Pairing a minibinder with an exposed strand of RimI

The edge of a β-strand poses two chemical problems at once. Its backbone amides and carbonyls need hydrogen-bond partners, and the side chains beside them need a complementary surface. On RimI, the ribosomal protein S18 acetylase from Bacteroidota, the site mixed aromatic and aliphatic residues with several carboxylates, so a binder had to cover nonpolar groups while accommodating nearby charges. All structures and binding effects described here are model predictions, not experimental findings.

The target sequence was: MMAIKLIRVNKSDVTTLKNLSRQTFIETFASDNTAENMQYYLDKSFNEEKLTEEINNPNSAFYFAMLDNQPIGHLKLNFGPAQTELKENNGVEVERIYVLKDFQGQKVGQLLFDKAIQIARDRNAEYIWLGVWEKNLKAIAFYTKNGFVQFGAHAFLVGDDEQIDIMMKLVLTPVISPS

The starting 70-residue minibinder was: MEAVVRFLERRGFDVENPRRSADGTITFYLNGELVTFRARPRDPDDPPRILSAQFRDANGFLYIIRVRLD

A model of the two together, with the target as the first chain:
């Protein structure tokens, strides 16, 4: 009977966010990268200066999933110009959603995802969207179960190498308030 | 250039008249519409150049393509 709380990340949490982000990234991608490439990406993307900028960006929001006092998952949402693509004011992007390997399979990802959808609805967004590696079939199945549909592709091409993310979205039904 | 053309042709696009300009810009036509990948001037430390384009196919499917030229 694990009780999971979702909390908003603030500037004082930056070291915790860095450590959690690095660990979840390593767990997810280390088998597909050299040690040198992993270190480069960790240092570039998950350092305290960059994360502080992202936390302080009014168009981004981070959340922890907490088990007792331990952060075990994290979520990054982007709005407006902070979105990595599209940048439409009526859209919300899920940029990062990760759970520590030892805590996967316990609905923590679903709790984070439900929070993301709730935030998008509270902001009256018309859709919530994400990119997901085309070969991450487990994640794609998870998003499909939650009503997401592919609407595009993002390709990063380096020489003969292709990294292809599919872009998926969920169109949100407006909440109609009686007056 | 070749990576971009290969990527698009595998997805059924008819890529016409691909050109690469001296400034690194890549252009071609897809179904009569011009697509431009632009280099962005950058950091004097010679970072990798990334060309980028965004377009939709006839069905409205969105493509965002970035190419690193090093």

In the starting model, the binder's fifth strand paired with the target backbone at Phe151, Ala153, Ala155 and Leu157. The binder's first helix lay alongside, placing Phe7 on nonpolar side chains and Arg6 and Arg10 against the target's Asp160 and Glu162. Every mutation was made in the binder and judged against the parent, meaning the best design up to that point.

Changing tyrosine 63 to valine and isoleucine 64 to lysine was a large predicted setback. Both lay in the pairing strand. Tyr63 had only grazed the target's Ala153, but Ile64 had rested against Glu85, His154 and Met167 while forming backbone hydrogen bonds. The variant could not be placed reliably on the target. Putting a charge into that partly nonpolar patch was a plausible cause, although the mutations were not separated.

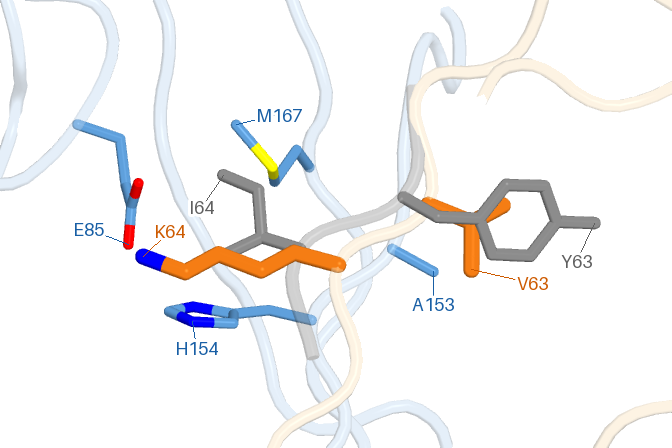
Tyrosine 63 to valine and isoleucine 64 to lysine near target Glu85, Ala153, His154 and Met167, with old side chains gray, new ones orange and target residues blue. Here and below, any dashes link polar atoms that lie close in one sampled model; the description keeps to bonds found in a majority of the models.

Once the helix carried phenylalanine 7 to asparagine and arginine 11 to glutamine, predicted affinity was lower. Phe7 had covered the target's Ala155, Leu157 and Ile164, whereas Arg11 had scarcely reached Ile164. No dependable binding geometry emerged, perhaps because a small amide was a poor substitute for the ring.

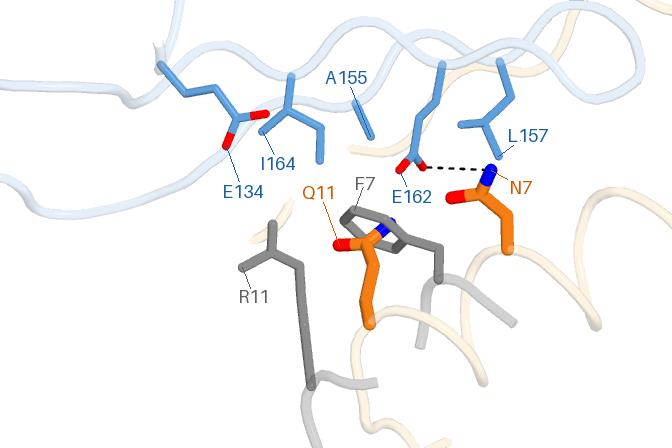
Phenylalanine 7 to asparagine and arginine 11 to glutamine near target Ala155, Leu157, Glu162 and Ile164.

The binder with phenylalanine 7 to arginine alone was a weaker predicted hit than the parent. Its position on the target was again uncertain. Despite the carboxylates nearby, a long cation apparently could not replace the ring's nonpolar packing.

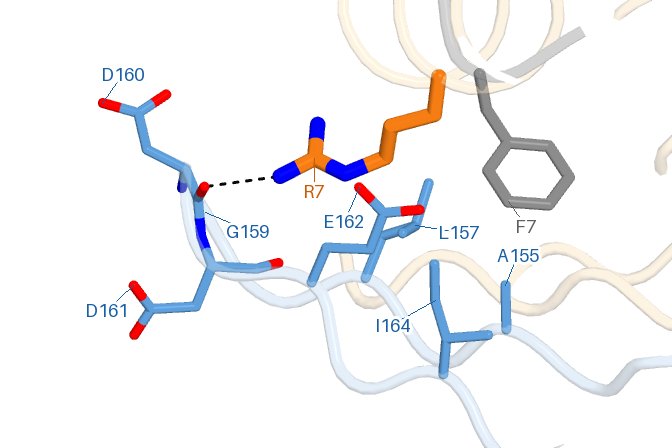
Phenylalanine 7 to arginine near target Ala155, Leu157, Asp160, Glu162 and Ile164.

Consider proline 44 to leucine together with serine 52 to arginine. Relative to the parent, computed affinity was raised. Loop position 44 made no lasting target contact with either residue. On the fourth strand, however, arginine formed a salt bridge to the target's Glu85, which serine had not reached. That bridge was the likelier explanation, though it was not tested alone. This design became the parent.

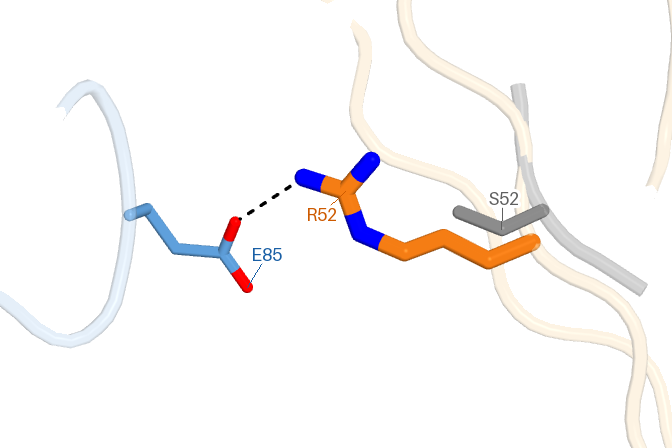
Serine 52 to arginine beside target Glu85.

Phenylalanine 61 to leucine with tyrosine 63 to tryptophan amounted to a neutral change in the prediction. Phe61 had spanned the target's Gln150, Phe151, Gly152 and Ala153. Leucine gave up Ala153, but the larger Trp63 settled against it, and the binder's Ile65 gained contact with Ala155. Losses and gains may have cancelled, and the parent was retained.

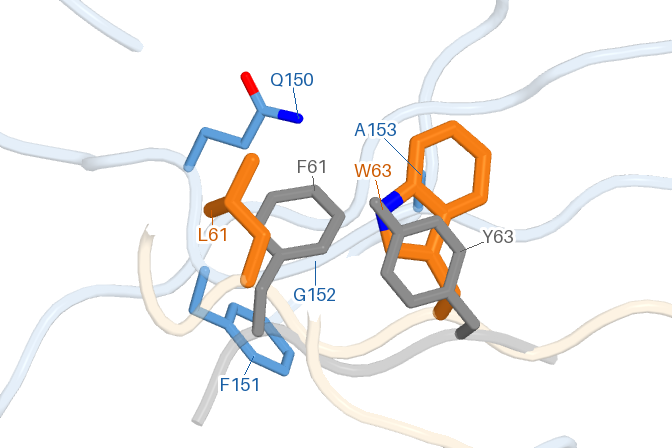
Phenylalanine 61 to leucine and tyrosine 63 to tryptophan along target Gln150 to Ala153.

With isoleucine 50 changed to valine and leucine 62 to serine, expected affinity fell. The shorter Val50, on the fourth strand, all but withdrew from the target's Phe156. Ser62 preserved the backbone hydrogen bonds but lost leucine's contact with Met167, and the binder's Phe61 slipped off Ala153. Strand pairing evidently did not make up for thinner side-chain packing.

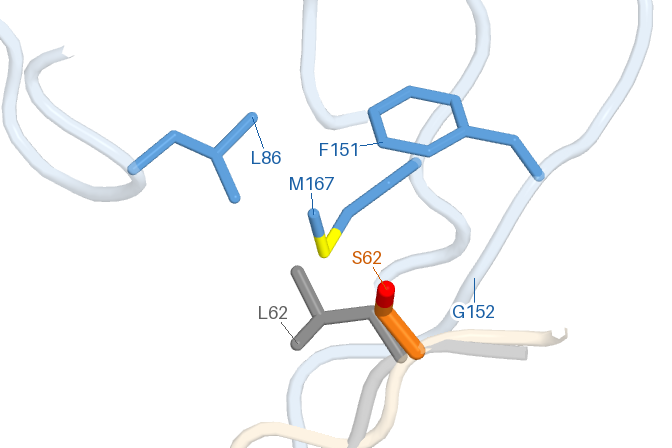
Leucine 62 to serine near target Leu86, Phe151, Gly152 and Met167.

Arginine 66 to leucine, in the pairing strand, gave a stronger predicted hit than the parent. Arginine had formed a salt bridge with the target's Glu85 and a hydrogen bond with His154. Leucine gave up both, yet kept the backbone bonds and the packing against His154 and Phe156. A compact hydrocarbon may have covered those rings at a lower cost in desolvation and flexibility, particularly with the binder's Arg52 already serving Glu85. Leu66 was carried forward.

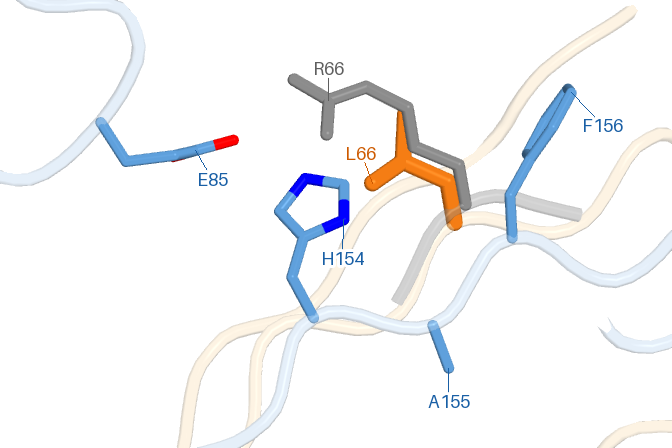
Arginine 66 to leucine near target Glu85, His154, Ala155 and Phe156.

The next design combined arginine 6 to phenylalanine with phenylalanine 61 to isoleucine, and its modelled affinity was lowered. The helix lost its salt bridge to the target's Asp160, and the new ring found no stable partner. Ile61 reached only Phe151 and Gly152. The binder's Tyr63 picked up Ala153, but its Leu62 left Met167. Either mutation could have been responsible.

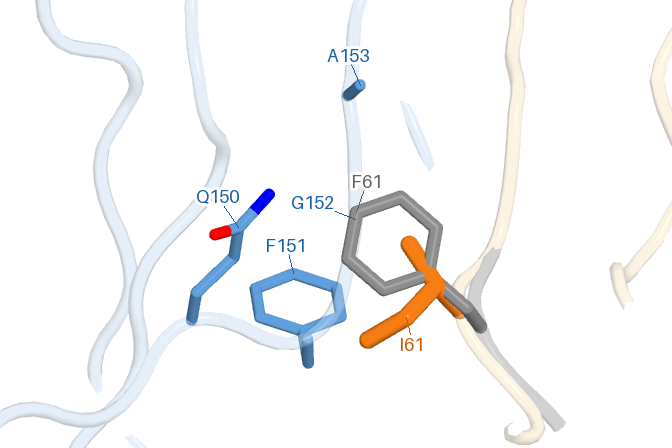
Phenylalanine 61 to isoleucine along target Gln150 to Ala153.

Isoleucine 64 to phenylalanine with leucine 66 to tyrosine was a predicted setback. Phe64 added contact with the target's Leu86, and Tyr66 hydrogen-bonded to Glu85, while the binder's Leu62 lost Met167. The two rings may have crowded their neighbours, since extra contacts did not translate into a better design.

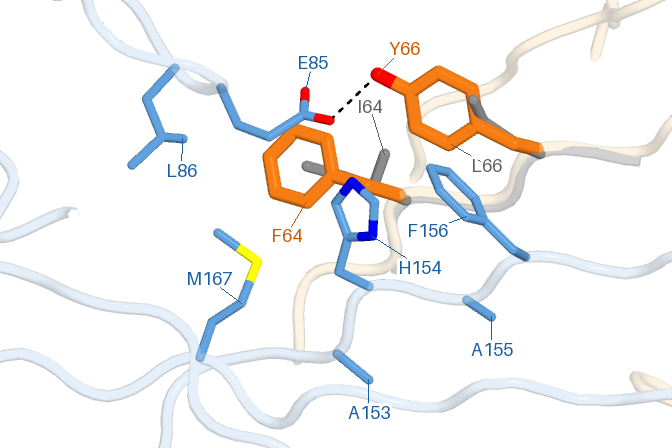
Isoleucine 64 to phenylalanine and leucine 66 to tyrosine near target Glu85, Leu86, His154, Phe156 and Met167.

Once phenylalanine 61 to isoleucine was paired with leucine 66 to phenylalanine, predicted affinity was much lower. Phe66 touched the same target residues as leucine. Ile61 again relinquished Gln150 and Ala153, with Tyr63 taking up Ala153 and Leu62 leaving Met167. These shifts suggested a poorer fit but did not fully explain so large a drop.

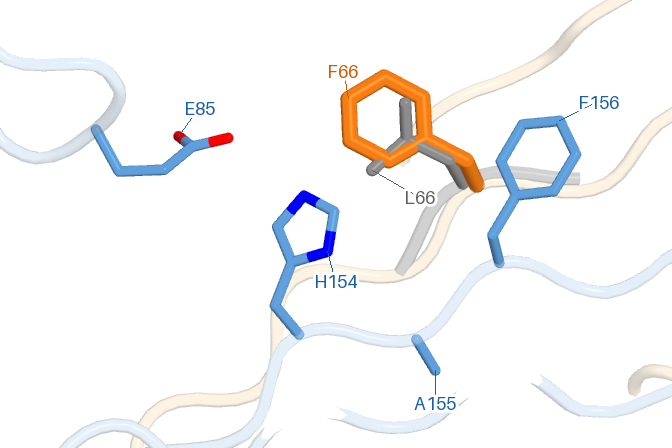
Leucine 66 to phenylalanine near target Glu85, His154, Ala155 and Phe156.

The binder with phenylalanine 7 to valine and isoleucine 65 to valine was a far weaker predicted hit. In this parent, Phe7 touched the target's Ala155, Leu157, Glu162 and Ile164, of which valine kept only Leu157. Position 65, in the pairing strand, held Leu157 with either residue. The loss therefore pointed to position 7, where nonpolar character seemed insufficient without size.

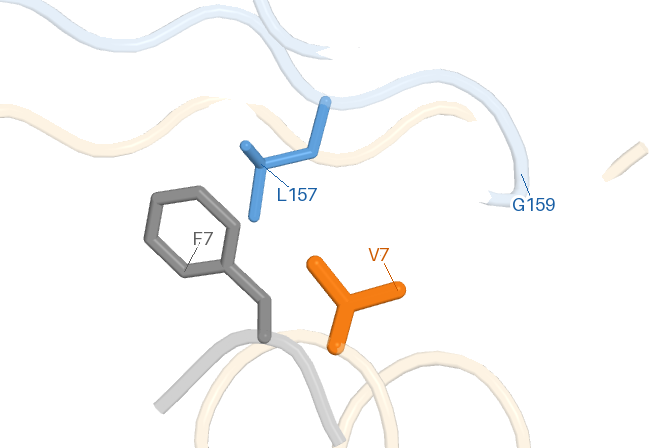
Phenylalanine 7 to valine near target Leu157 and Gly159, with the old binder laid onto the new pose.

Consider next arginine 11 to glutamine with phenylalanine 61 to histidine. Computed affinity fell below the parent's. Arg11 had by now formed a salt bridge with the target's Glu162, which neutral glutamine could not keep. The smaller, more polar His61 touched only Phe151, although Tyr63 moved against Ala153. Both losses probably mattered.

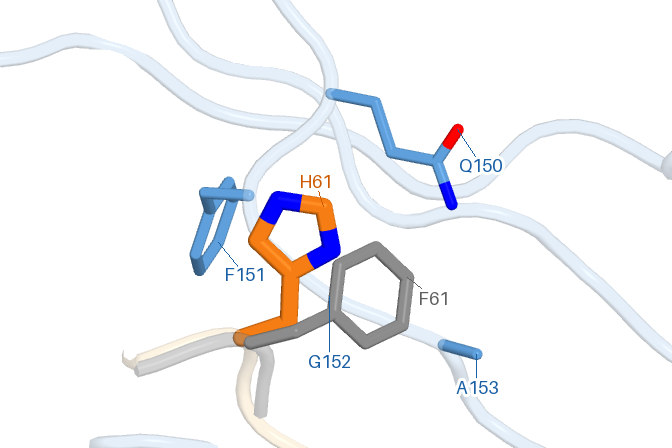
Phenylalanine 61 to histidine along target Gln150 to Ala153.

Arginine 42 to aspartate with isoleucine 65 to valine was a predicted improvement. Loop position 42 stayed clear of the target, and Val65 rested on Leu157 as isoleucine had, so the contacts did not explain the gain. The result did show that Val65 could be tolerated, strengthening the case against Val7 earlier. Both mutations passed into the new parent.

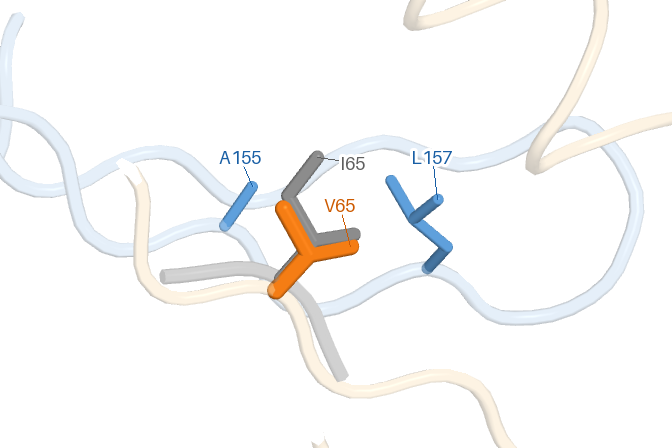
Isoleucine 65 to valine beside target Ala155 and Leu157.

With phenylalanine 7 and leucine 66 both changed to glutamate, expected affinity dropped sharply. Glu7 kept Leu157 but lost Ala155 and brought a negative charge close to the target's Glu162. Glu66 retained its backbone bonds and Phe156 but left His154. Charge repulsion probably compounded the loss of nonpolar cover.

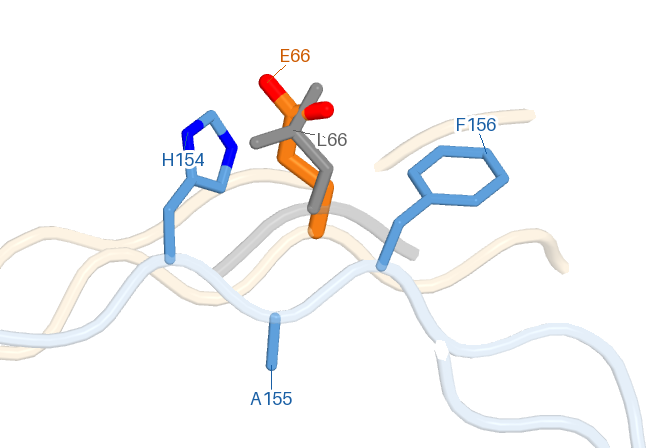
Leucine 66 to glutamate near target His154, Ala155 and Phe156.

Aspartate 14 to arginine with leucine 66 to arginine made a weaker predicted hit than the parent. Neither residue at loop position 14 engaged the target. Arg66 regained its salt bridge to Glu85 and hydrogen bond to His154, and the binder's Arg68 gained contact with Phe156. These additions apparently did not repay the cost of the mutations.

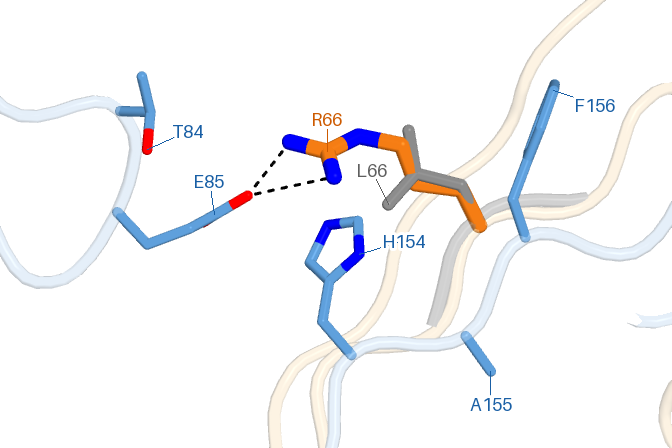
Leucine 66 to arginine near target Glu85, His154 and Phe156.

For alanine 3 to leucine, in the first helix, modelled affinity was lowered. Alanine had brushed the target's Leu157 and Gly159, whereas leucine pressed on Gly159 alone. The helix may have had little room for a larger group beside this target loop.

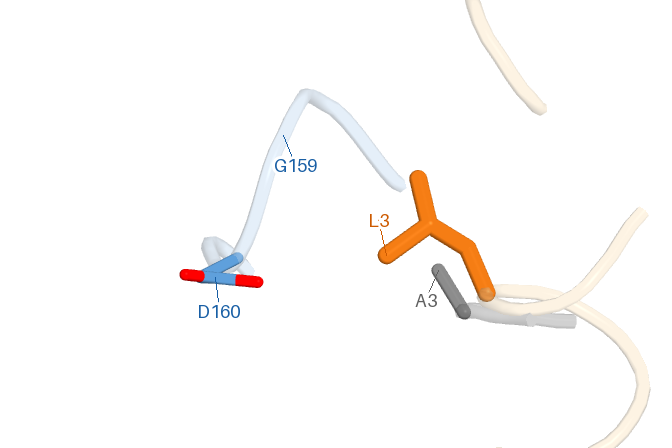
Alanine 3 to leucine beside target Gly159 and Asp160.

Leucine 66 to arginine on its own was a predicted setback. Arginine bridged to the target's Glu85 and the binder's Arg68 again touched Phe156, but position 66 no longer packed against His154. This single mutation confirmed the predicted preference for leucine, even at the price of a salt bridge.

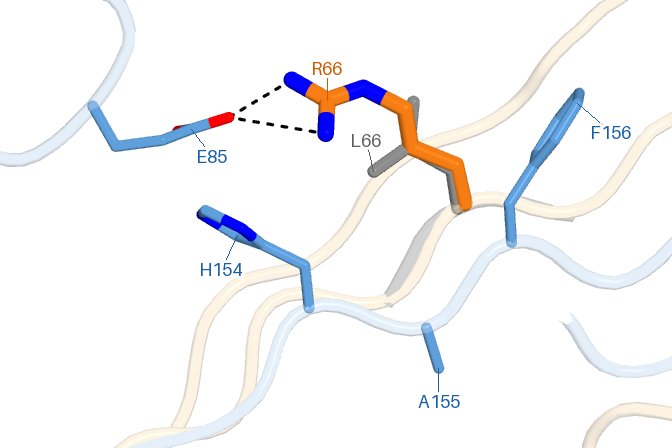
Leucine 66 to arginine near target Glu85, His154, Ala155 and Phe156.

Once glutamate 2 to arginine accompanied leucine 66 to arginine, predicted affinity was lower than the parent's. Helix position 2 made no persistent contact before or after. Arg66 kept its backbone bonds and Phe156 but engaged neither His154 nor Glu85, while Arg68 again reached Phe156. Position 66 could plausibly account for the decline.

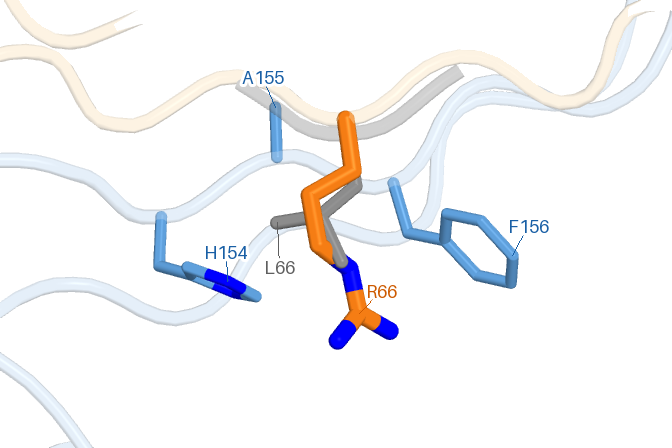
Leucine 66 to arginine near target His154, Ala155 and Phe156.

The best design carried arginine 42 to aspartate, proline 44 to leucine, serine 52 to arginine, isoleucine 65 to valine and arginine 66 to leucine. It was predicted to bind far better than the start, with a confidently modelled interface.

Its sequence was: MEAVVRFLERRGFDVENPRRSADGTITFYLNGELVTFRARPDDLDDPPRILRAQFRDANGFLYIVLVRLD

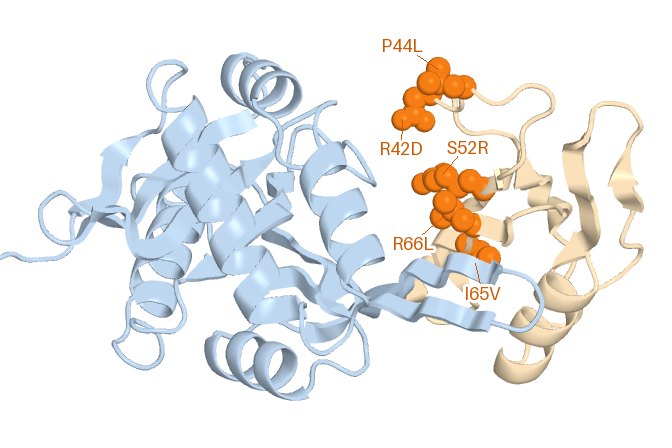
The whole final complex, with the target pale blue, the binder pale orange and side chains that differ from the start as orange spheres.

The predictions favored a binder strand that paired with the target backbone through positions 62, 64, 66 and 68 and covered it with well-fitted nonpolar side chains. Leu62 and Ile64 suited Met167, Leu66 suited His154 and Phe156 with support from Ile50, and Val65 and Val67 sufficed for Leu157. Position 7 called for a large nonpolar ring. Position 61 did well with phenylalanine, though leucine was tolerated alongside Trp63.

Positive charge was favored around this core, with arginines at binder positions 6, 10, 11 and 52 meeting the target's Asp160, Glu162 and Glu85. The predictions argued against small or charged residues at position 7, arginine at 66 and added bulk at 3. Less directly, because the mutations came in pairs, they also discouraged polar residues at 61, 62 and 64, isoleucine at 61, aromatic rings at 64 and 66, and carboxylates facing this already acidic surface.